# A nanobody at the active site of thioredoxin 1

The target is thioredoxin 1 from Pseudomonadota: MAEIISLGTDNFSRVVNHGLDEAVIYFFASWCRPCRTMRPVFDELVLRGLPSGVSFGIVDIGQAPTIAQTYGIRSVPSVGIFRQGKLLAVVPGEVSIDEVLSRVQRALGPQFL

The starting binder is a nanobody: QVKLQESGGGLVQPGGSLRLSCASSVPVSSLTKMGWYRQAPGKQRELVAGILDVSDIEYADSVKGRFTISRDDAKNTVFLQMNSLTTEDTAVYYCNAWLLRGGENILYWGQGTQVTVSS

Co-folded model of the target and the binder:
């Protein structure tokens, strides 16, 4: 089941810090041209899915820059890899799906791929 | 890499006006987007105004009609004109900017300037 959770300042902590074990979150801004290029890569990752227990989310940090400040996300596009509310890794910029998968494996362990 | 310096904050009576300035260490024309945010004690930082260019400006609903964001490329500065101030406008005001480098937009913040609206 490929589902993307829409996250913002009103639900990020509740969902990511207290509701999910592992999450892969896409950070973007609506005016950001490289983000439009990277979005299909993230969408393909979601469609492929990951082992059970890993959820997918998106955050428009153009609208919610406090989240970026809290976790040290300094740029868009970025993919953040979270476990139990902690940011384990950030994959900034335009990258291939293979690079994202490799970074997820490194951060969460091979059993999650 | 980008330094932002706010100025123009201070103490003002309700109904008064202030003009905030944000000076950039790089040409403002080279930045993707600049904006103003504010944070009152105990509250989260919130959008006040943002500007991509003279025709692409956004405002928070609470400041529409009272505040005006503008950009002066010759002065390398973004301004926030604040009119009809109320005590609800009391906060630290932060400037931010985004710079496009190598396929990513990088976010920079200023250090903030205090605005206090009080009798």
């Amino acid at each position: 089941m490929a589902e993307i959770i829409s996250l913002g300042t009103d639900n990020f902590s509740r969902v990511v810090n207290h509701g999910l074990d592992e999450a892969v979150i896409y950070f973007f801004a609506s005016w950001c041209r490289p983000c439009r290029t990277m979005r299909p890569v993230f969408d393909e990752l979601v469609l492929r899915g990951l082992p059970s227990g890993v959820s997918f989310g998106i955050v428009d940090i153009g609208q919610a820059p406090t989240i970026a400040q809290t976790y040290g996300i300094r740029s868009v596009p970025s993919v953040g890899i979270f476990r139990q509310g902690k940011l384990l890794a950030v994959v900034p910029g335009e990258v291939s799906i293979d690079e994202v998968l490799s970074r997820v494996q490194r951060a969460l362990g091979p059993q999650f791929l | 890499q980008v330094k932002l310096q706010e100025s123009g904050g201070g103490l003002v009576q309700p109904g008064g006006s202030l003009r905030l300035s944000c000076a950039s260490s790089v040409p403002v024309s080279s930045l993707t987007k600049m904006g103003w945010y504010r944070q009152a004690p105990g509250k989260q930082r919130e959008l006040v105004a943002g500007i991509l260019d003279v025709s692409d400006i956004e405002y928070a609903d609470s400041v529409k009609g009272r505040f005006t964001i503008s950009r002066d490329d010759a002065k390398n500065t973004v301004f926030l004109q604040m009119n009809s101030l109320t005590t609800e406008d009391t906060a630290v005001y932060y400037c931010n900017a985004w710079l496009l480098r190598g396929g990513e937009n990088i976010l920079y913040w200023g250090q903030g300037t205090q605005v206090t609206v009080s009798s």

Numbering is sequential along each chain, with no antibody scheme. The site surrounds the target's W31, C32 and P34 and takes in I61 to Q69, R74 to P77 and P92 to E94. The binder's CDR3 makes two backbone hydrogen bonds, from N105 to target V76 and from L107 to target R74. All three CDRs touch target W31, while framework residues Y37 and W109 rest on target P65.

All structures and binding outcomes here come from computational prediction, not measurement. Each variant is built on the best design so far, the parent, and compared with it; only an improvement is carried forward.

## CDR3 along the target's R74 to P77 loop

K33A+E104K is flagged for a large predicted loss of affinity. In the parent, K33 lies against target W31 and E104 hydrogen-bonds to target S75. The variant cannot be placed reliably, so there are no new contacts to explain the loss.

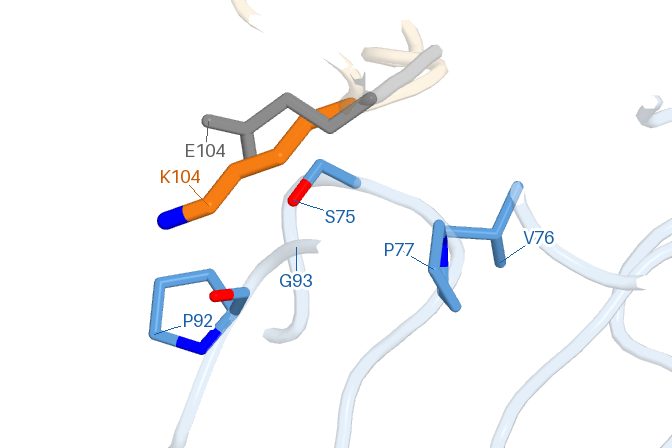
E104K laid onto the parent's pose near target S75 and G93, with the old side chain gray, the new one orange and target residues blue. Dashes in these pictures mark polar contacts in a single prediction; some don't hold up in repeat predictions, and the text doesn't count them.

For G103L+N105S, predicted affinity declines. L103 gains packing and a backbone bond with target E94. However, the shorter S105 no longer reaches target W31, and binder Y37 loses its bond to target G62, which may outweigh the gain.

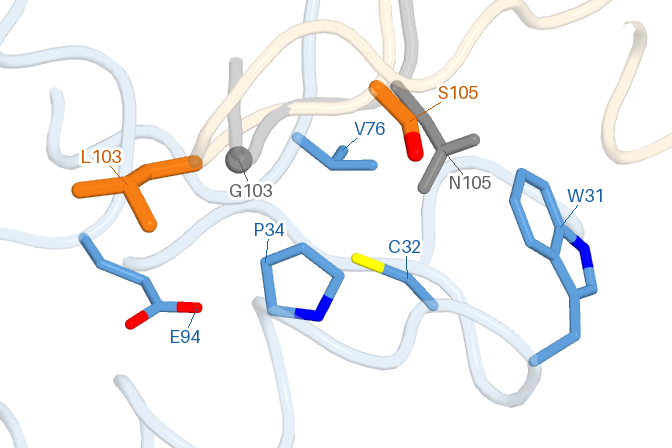
N105S and G103L with target W31, V76 and E94.

W98Y+E104M in the binder is expected to raise affinity. Y98 keeps an aromatic ring against target W31 and I61. M104 gives up the hydrogen bond to target S75 but lies across both S75 and G93, a surface that may suit a flexible nonpolar chain. This variant becomes the parent.

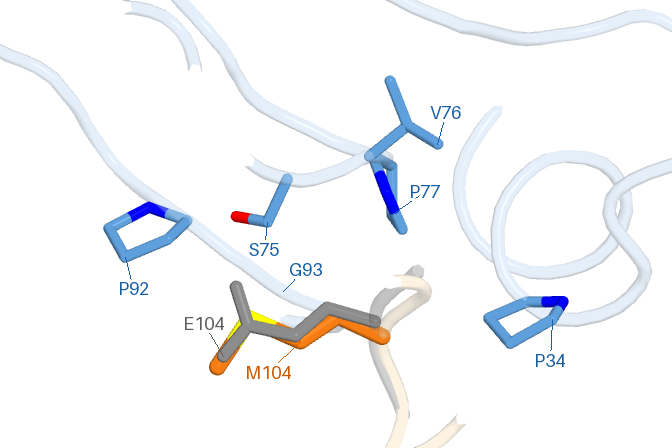
E104M with target S75, P92 and G93.

The prediction for N105D+L107P flags a steep drop in affinity. No dependable pose emerges. Proline has no amide hydrogen and restricts the backbone, so it plausibly disrupts the pairing L107 makes with target R74.

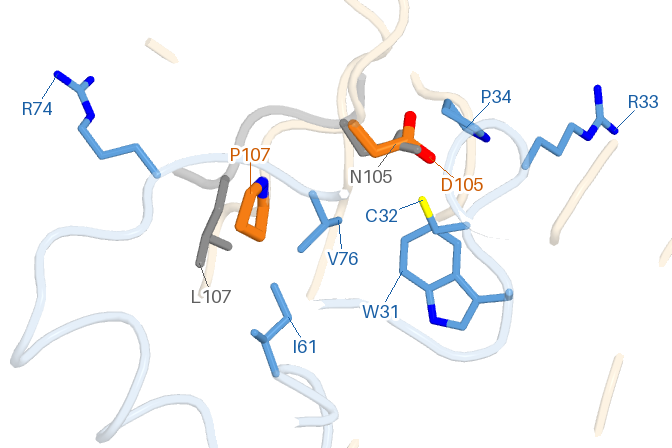
N105D and L107P with target I61, R74 and V76.

## Around target W31 and I61

For K33F+I106V, modelled affinity improves. F33 replaces a charged chain with a ring against target W31, probably a better match for the indole, while V106, like the isoleucine, only grazes the target. The pose shifts, and the binder's Q44 and R45 bond to the backbone of target T9 and Q63, respectively. Both replacements pass into the new parent.

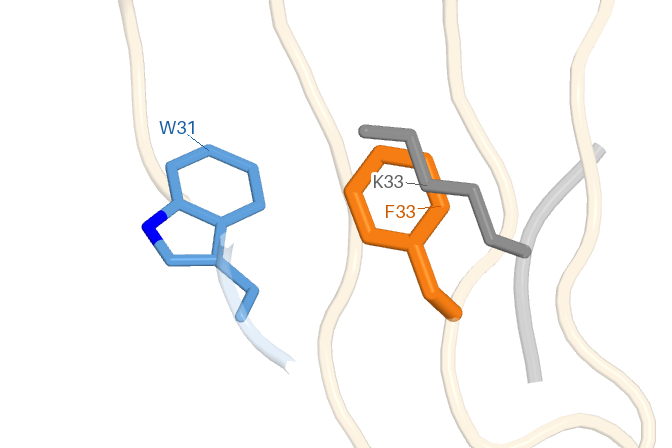
K33F beside target W31.

N105D+L107F is expected to lower affinity sharply. The parent's L107 tucks against target A29 and I61. The bulkier F107 keeps I61 but leaves A29, D105 turns to target S75, and both backbone bonds disappear as the pose moves, a likely cause of the loss.

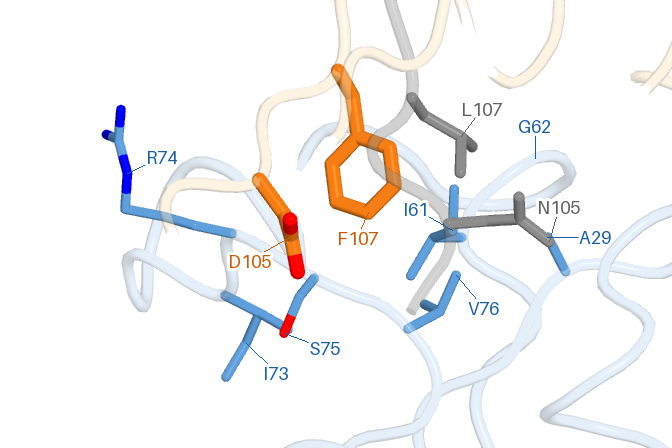
L107F and N105D with target I61, R74, S75 and V76.

G103R+L107F draws a flag for a large computed affinity loss. R103 only brushes the target. F107 keeps its backbone bond this time, but trades target A29 for a wider patch including A68 and I73, and the framework bonds to target T9 and Q63 vanish. Touching more residues need not mean fitting better.

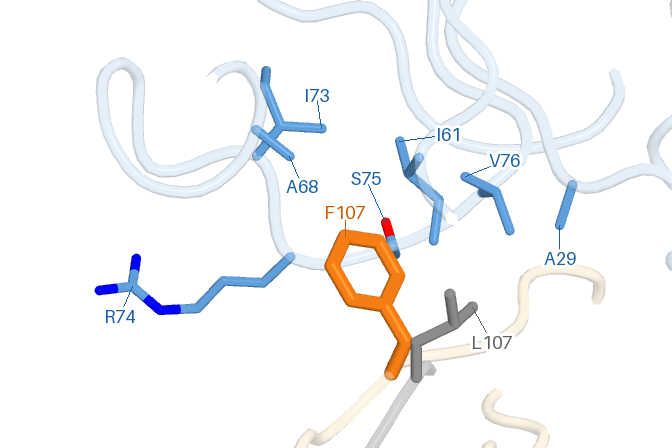
L107F with target A29, I61, A68 and I73.

For N105A+L107T, predicted affinity falls steeply. A105 preserves the asparagine's contacts with target C32 and V76. The smaller, polar T107 loses both the leucine's packing and its bond to target R74, making it the likelier culprit.

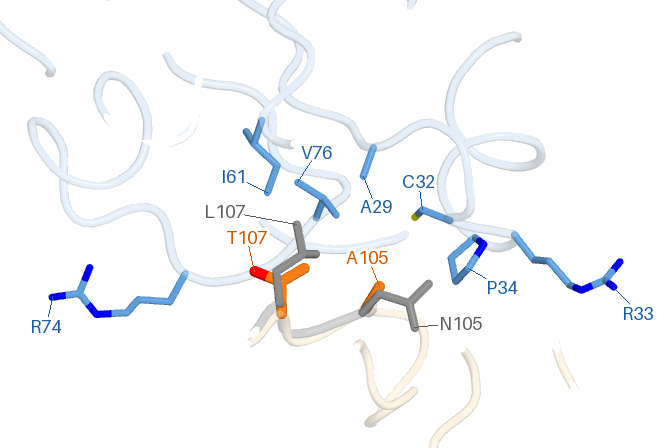
N105A and L107T with target C32, I61 and R74.

N105E+L107F is expected to weaken binding greatly. Both backbone bonds survive, and E105 moves from target C32 to W31 and P34. F107 again misses target A29, and binder Y98 loses its bond to target S30, suggesting that the ring unsettles its neighbours.

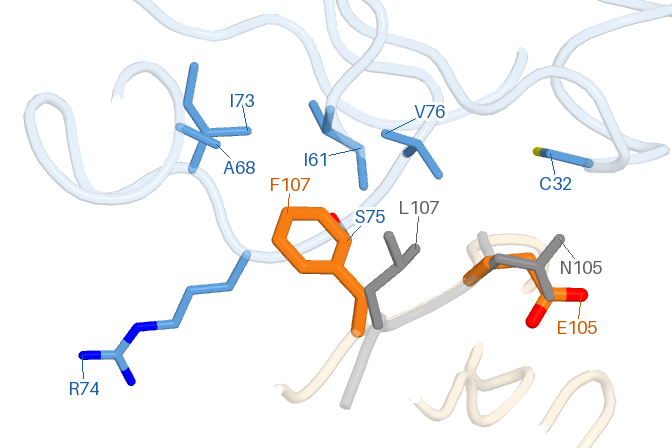
L107F and N105E with target C32, I61, I73 and V76.

F33W+G103I+V106R is flagged for a large predicted fall in affinity. It enlarges the ring facing target W31, adds bulk at a glycine and puts a positive charge near target R74. Any of these could hurt, and without a reliable pose the cause stays open.

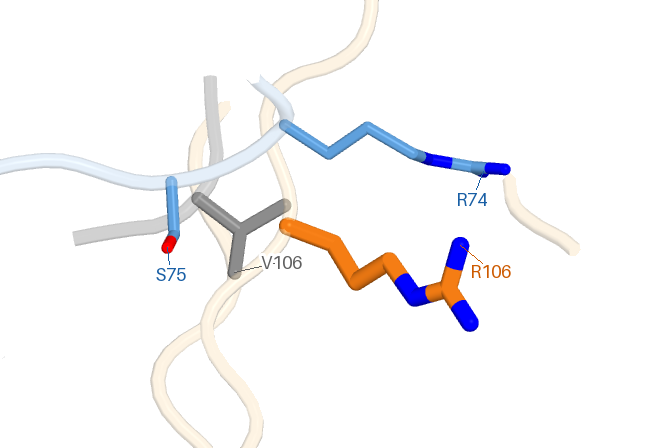
V106R near target R74 and S75.

For L52Y+L107V, computed affinity declines sharply. Y52 still meets target W31, and V107 retains target I61 and the backbone bond. Both V107 and Y98 lack the parent's contact with target A29, so valine may be too short for this spot.

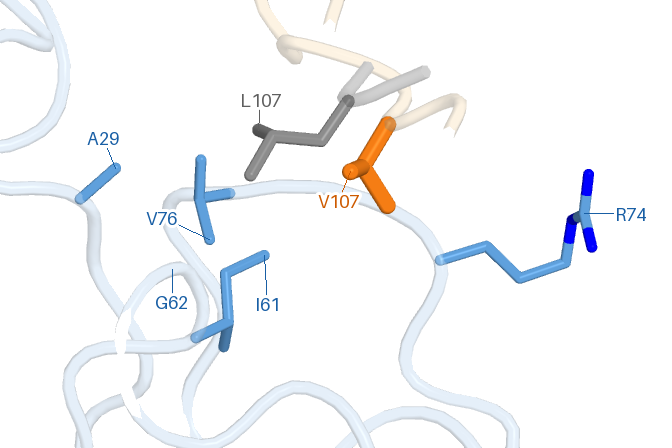
L107V with target A29, I61 and R74.

G50A+N105L+L107Q is expected to cost a great deal of affinity. In a shifted pose, A50 makes no lasting contact and L105 covers target W31 and C32. Q107 bonds to the backbone of target I73 but abandons A29 and I61, apparently a poor exchange for nonpolar packing.

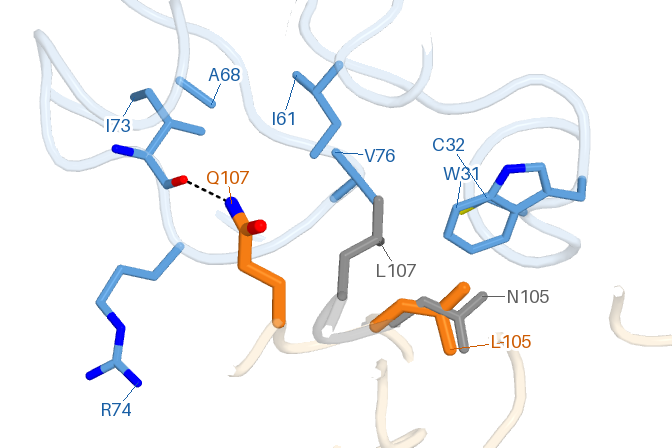
N105L and L107Q with target W31, C32, I61 and I73.

## CDR3 between the active-site loop and target E94

The prediction for Y98S+G103R+N105S flags a loss of affinity. R103 gains a backbone bond to target E94, and both serines touch target W31. Removing the tyrosine, though, sacrifices packing against target A29, S30 and C32 and the bond to S30, which may matter more.

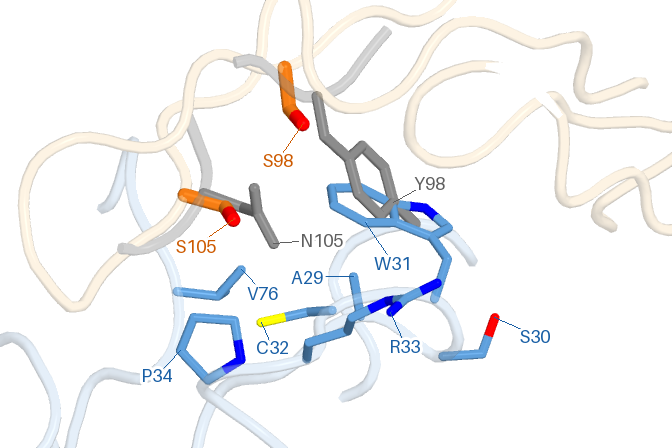
N105S and Y98S with target A29, S30, W31 and C32.

For G50S+N105D, modelled affinity drops a long way. S50 finds no stable partner, and D105 keeps its bond to target V76 but leaves C32. The pose shifts and the framework contacts rearrange, though none of this clearly explains so large a loss.

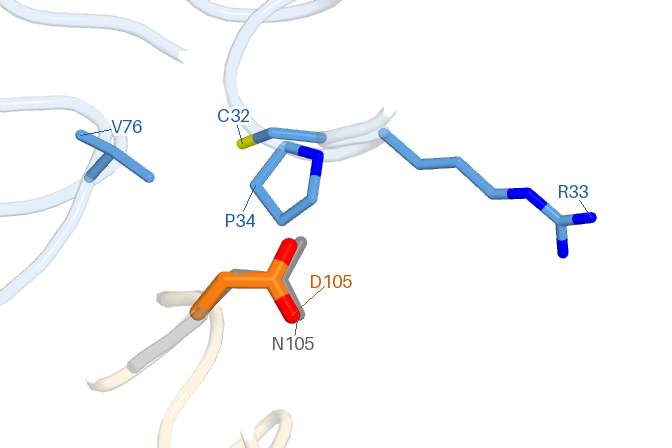
N105D with target C32 and V76.

Y98F+M104P is expected to lower affinity severely. F98 lacks the hydroxyl that could bond to target S30, while proline replaces a methionine spanning target S75, V76, P92 and G93 and may distort the loop. No trustworthy pose is available to check either idea.

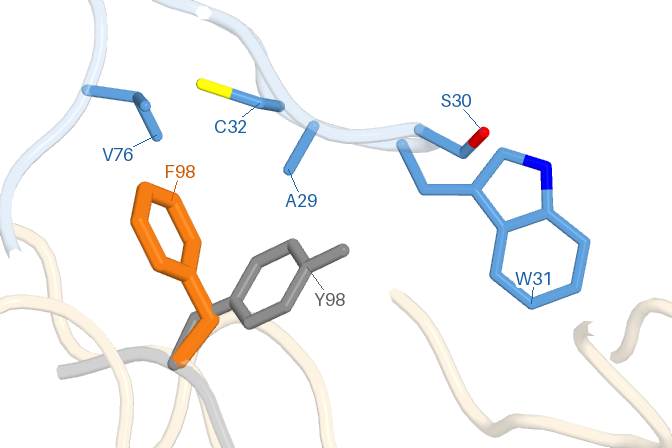
Y98F laid onto the parent's pose near target A29, S30 and C32.

G103R+L107Y is flagged for a large predicted affinity loss. R103 merely skims target G93 and E94. Y107 adds a bond to the backbone of target I73 but, like phenylalanine, loses A29, again suggesting that a ring fits less well than leucine.

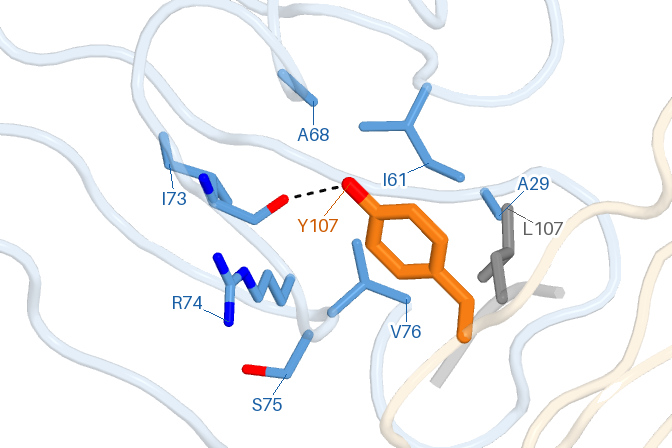
L107Y with target A29, I61 and I73.

For F33P+L52V+N105Q, predicted affinity declines steeply. Two side chains that cover target W31 shrink, and the one against target C32 lengthens. Poorer packing around the tryptophan is a reasonable guess, but the complex cannot be modelled with confidence.

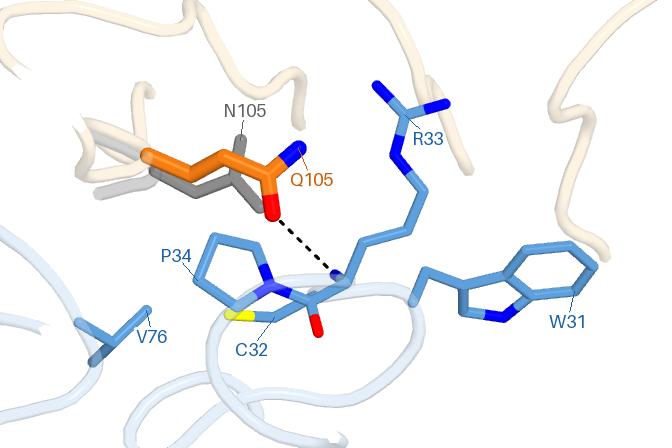
N105Q with target W31, C32 and V76.

I57T+G103R+N105D is expected to raise affinity. Where glycine hardly reached target E94, R103 now adds packing, a backbone bond and a salt bridge. D105 keeps the bond to target V76, T57 stays off the interface, and a shift in pose returns binder T32 to target W31. Earlier G103R variants lack the salt bridge, so it may contribute, but both G103R and N105D also occur in poorer variants and the gain belongs to the combination. It becomes the parent.

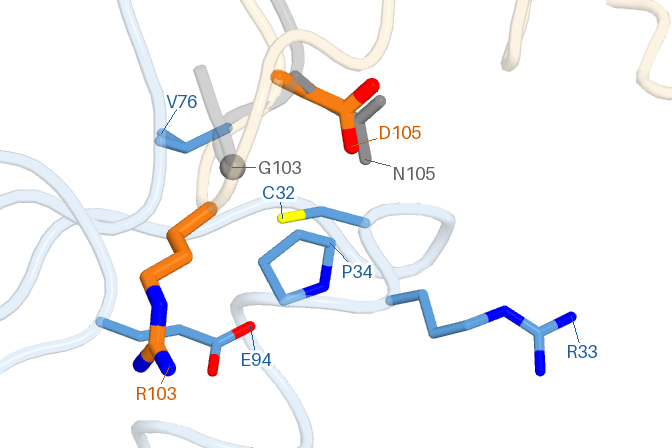
N105D and G103R with target C32, V76 and E94.

F33S+R103Q+M104D is flagged for a large computed loss of affinity. It removes the ring on target W31, the charge paired with target E94 and the nonpolar chain over target P92 and G93. No convincing pose results, and the three effects cannot be separated.

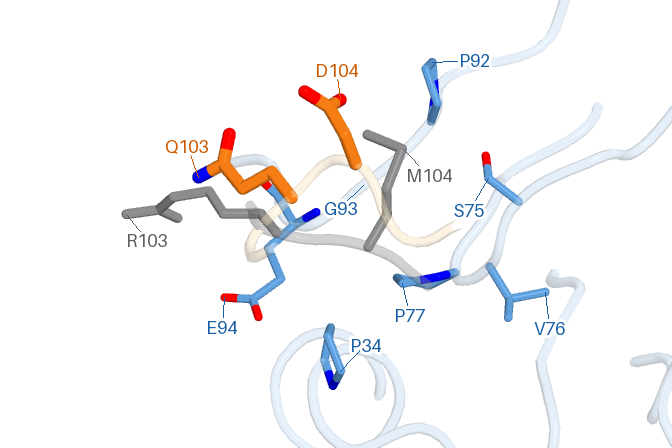
M104D and R103Q laid onto the parent's pose near target S75, P92 and E94.

## The whole interface

The best design carries K33F+I57T+W98Y+G103R+E104M+N105D+I106V. It is predicted to bind far better than the start, with a confidently modelled interface.

Its sequence is: QVKLQESGGGLVQPGGSLRLSCASSVPVSSLTFMGWYRQAPGKQRELVAGILDVSDTEYADSVKGRFTISRDDAKNTVFLQMNSLTTEDTAVYYCNAYLLRGRMDVLYWGQGTQVTVSS

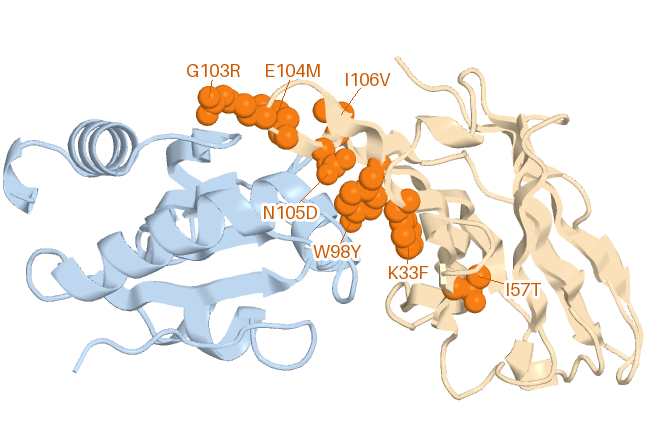
The final complex, with the target pale blue, the binder pale orange and side chains that differ from the start as orange spheres.

The predictions favor a CDR3 whose backbone pairs with target E94, V76 and R74 through binder positions 103, 105 and 107. Leucine at 107, against target I61, is the most consistent preference: every variant with an aromatic, smaller, polar or proline residue there fares far worse, although each also carries another replacement. Position 105 depends on context, with asparagine or aspartate in the favored designs.

On the binder, they also favor phenylalanine at 33, leucine at 52 and tyrosine at 98 around target W31, methionine at 104 across target S75, P92 and G93, and arginine at 103 when it can form a salt bridge with target E94. Framework residues Y37, Q44, R45 and W109 complete the interface around target P65 and T66. The changes they discourage, all seen only in combination, are proline at 104 or 107, a charge at 104, a side chain at 50, and small residues in place of the rings at 33 and 98.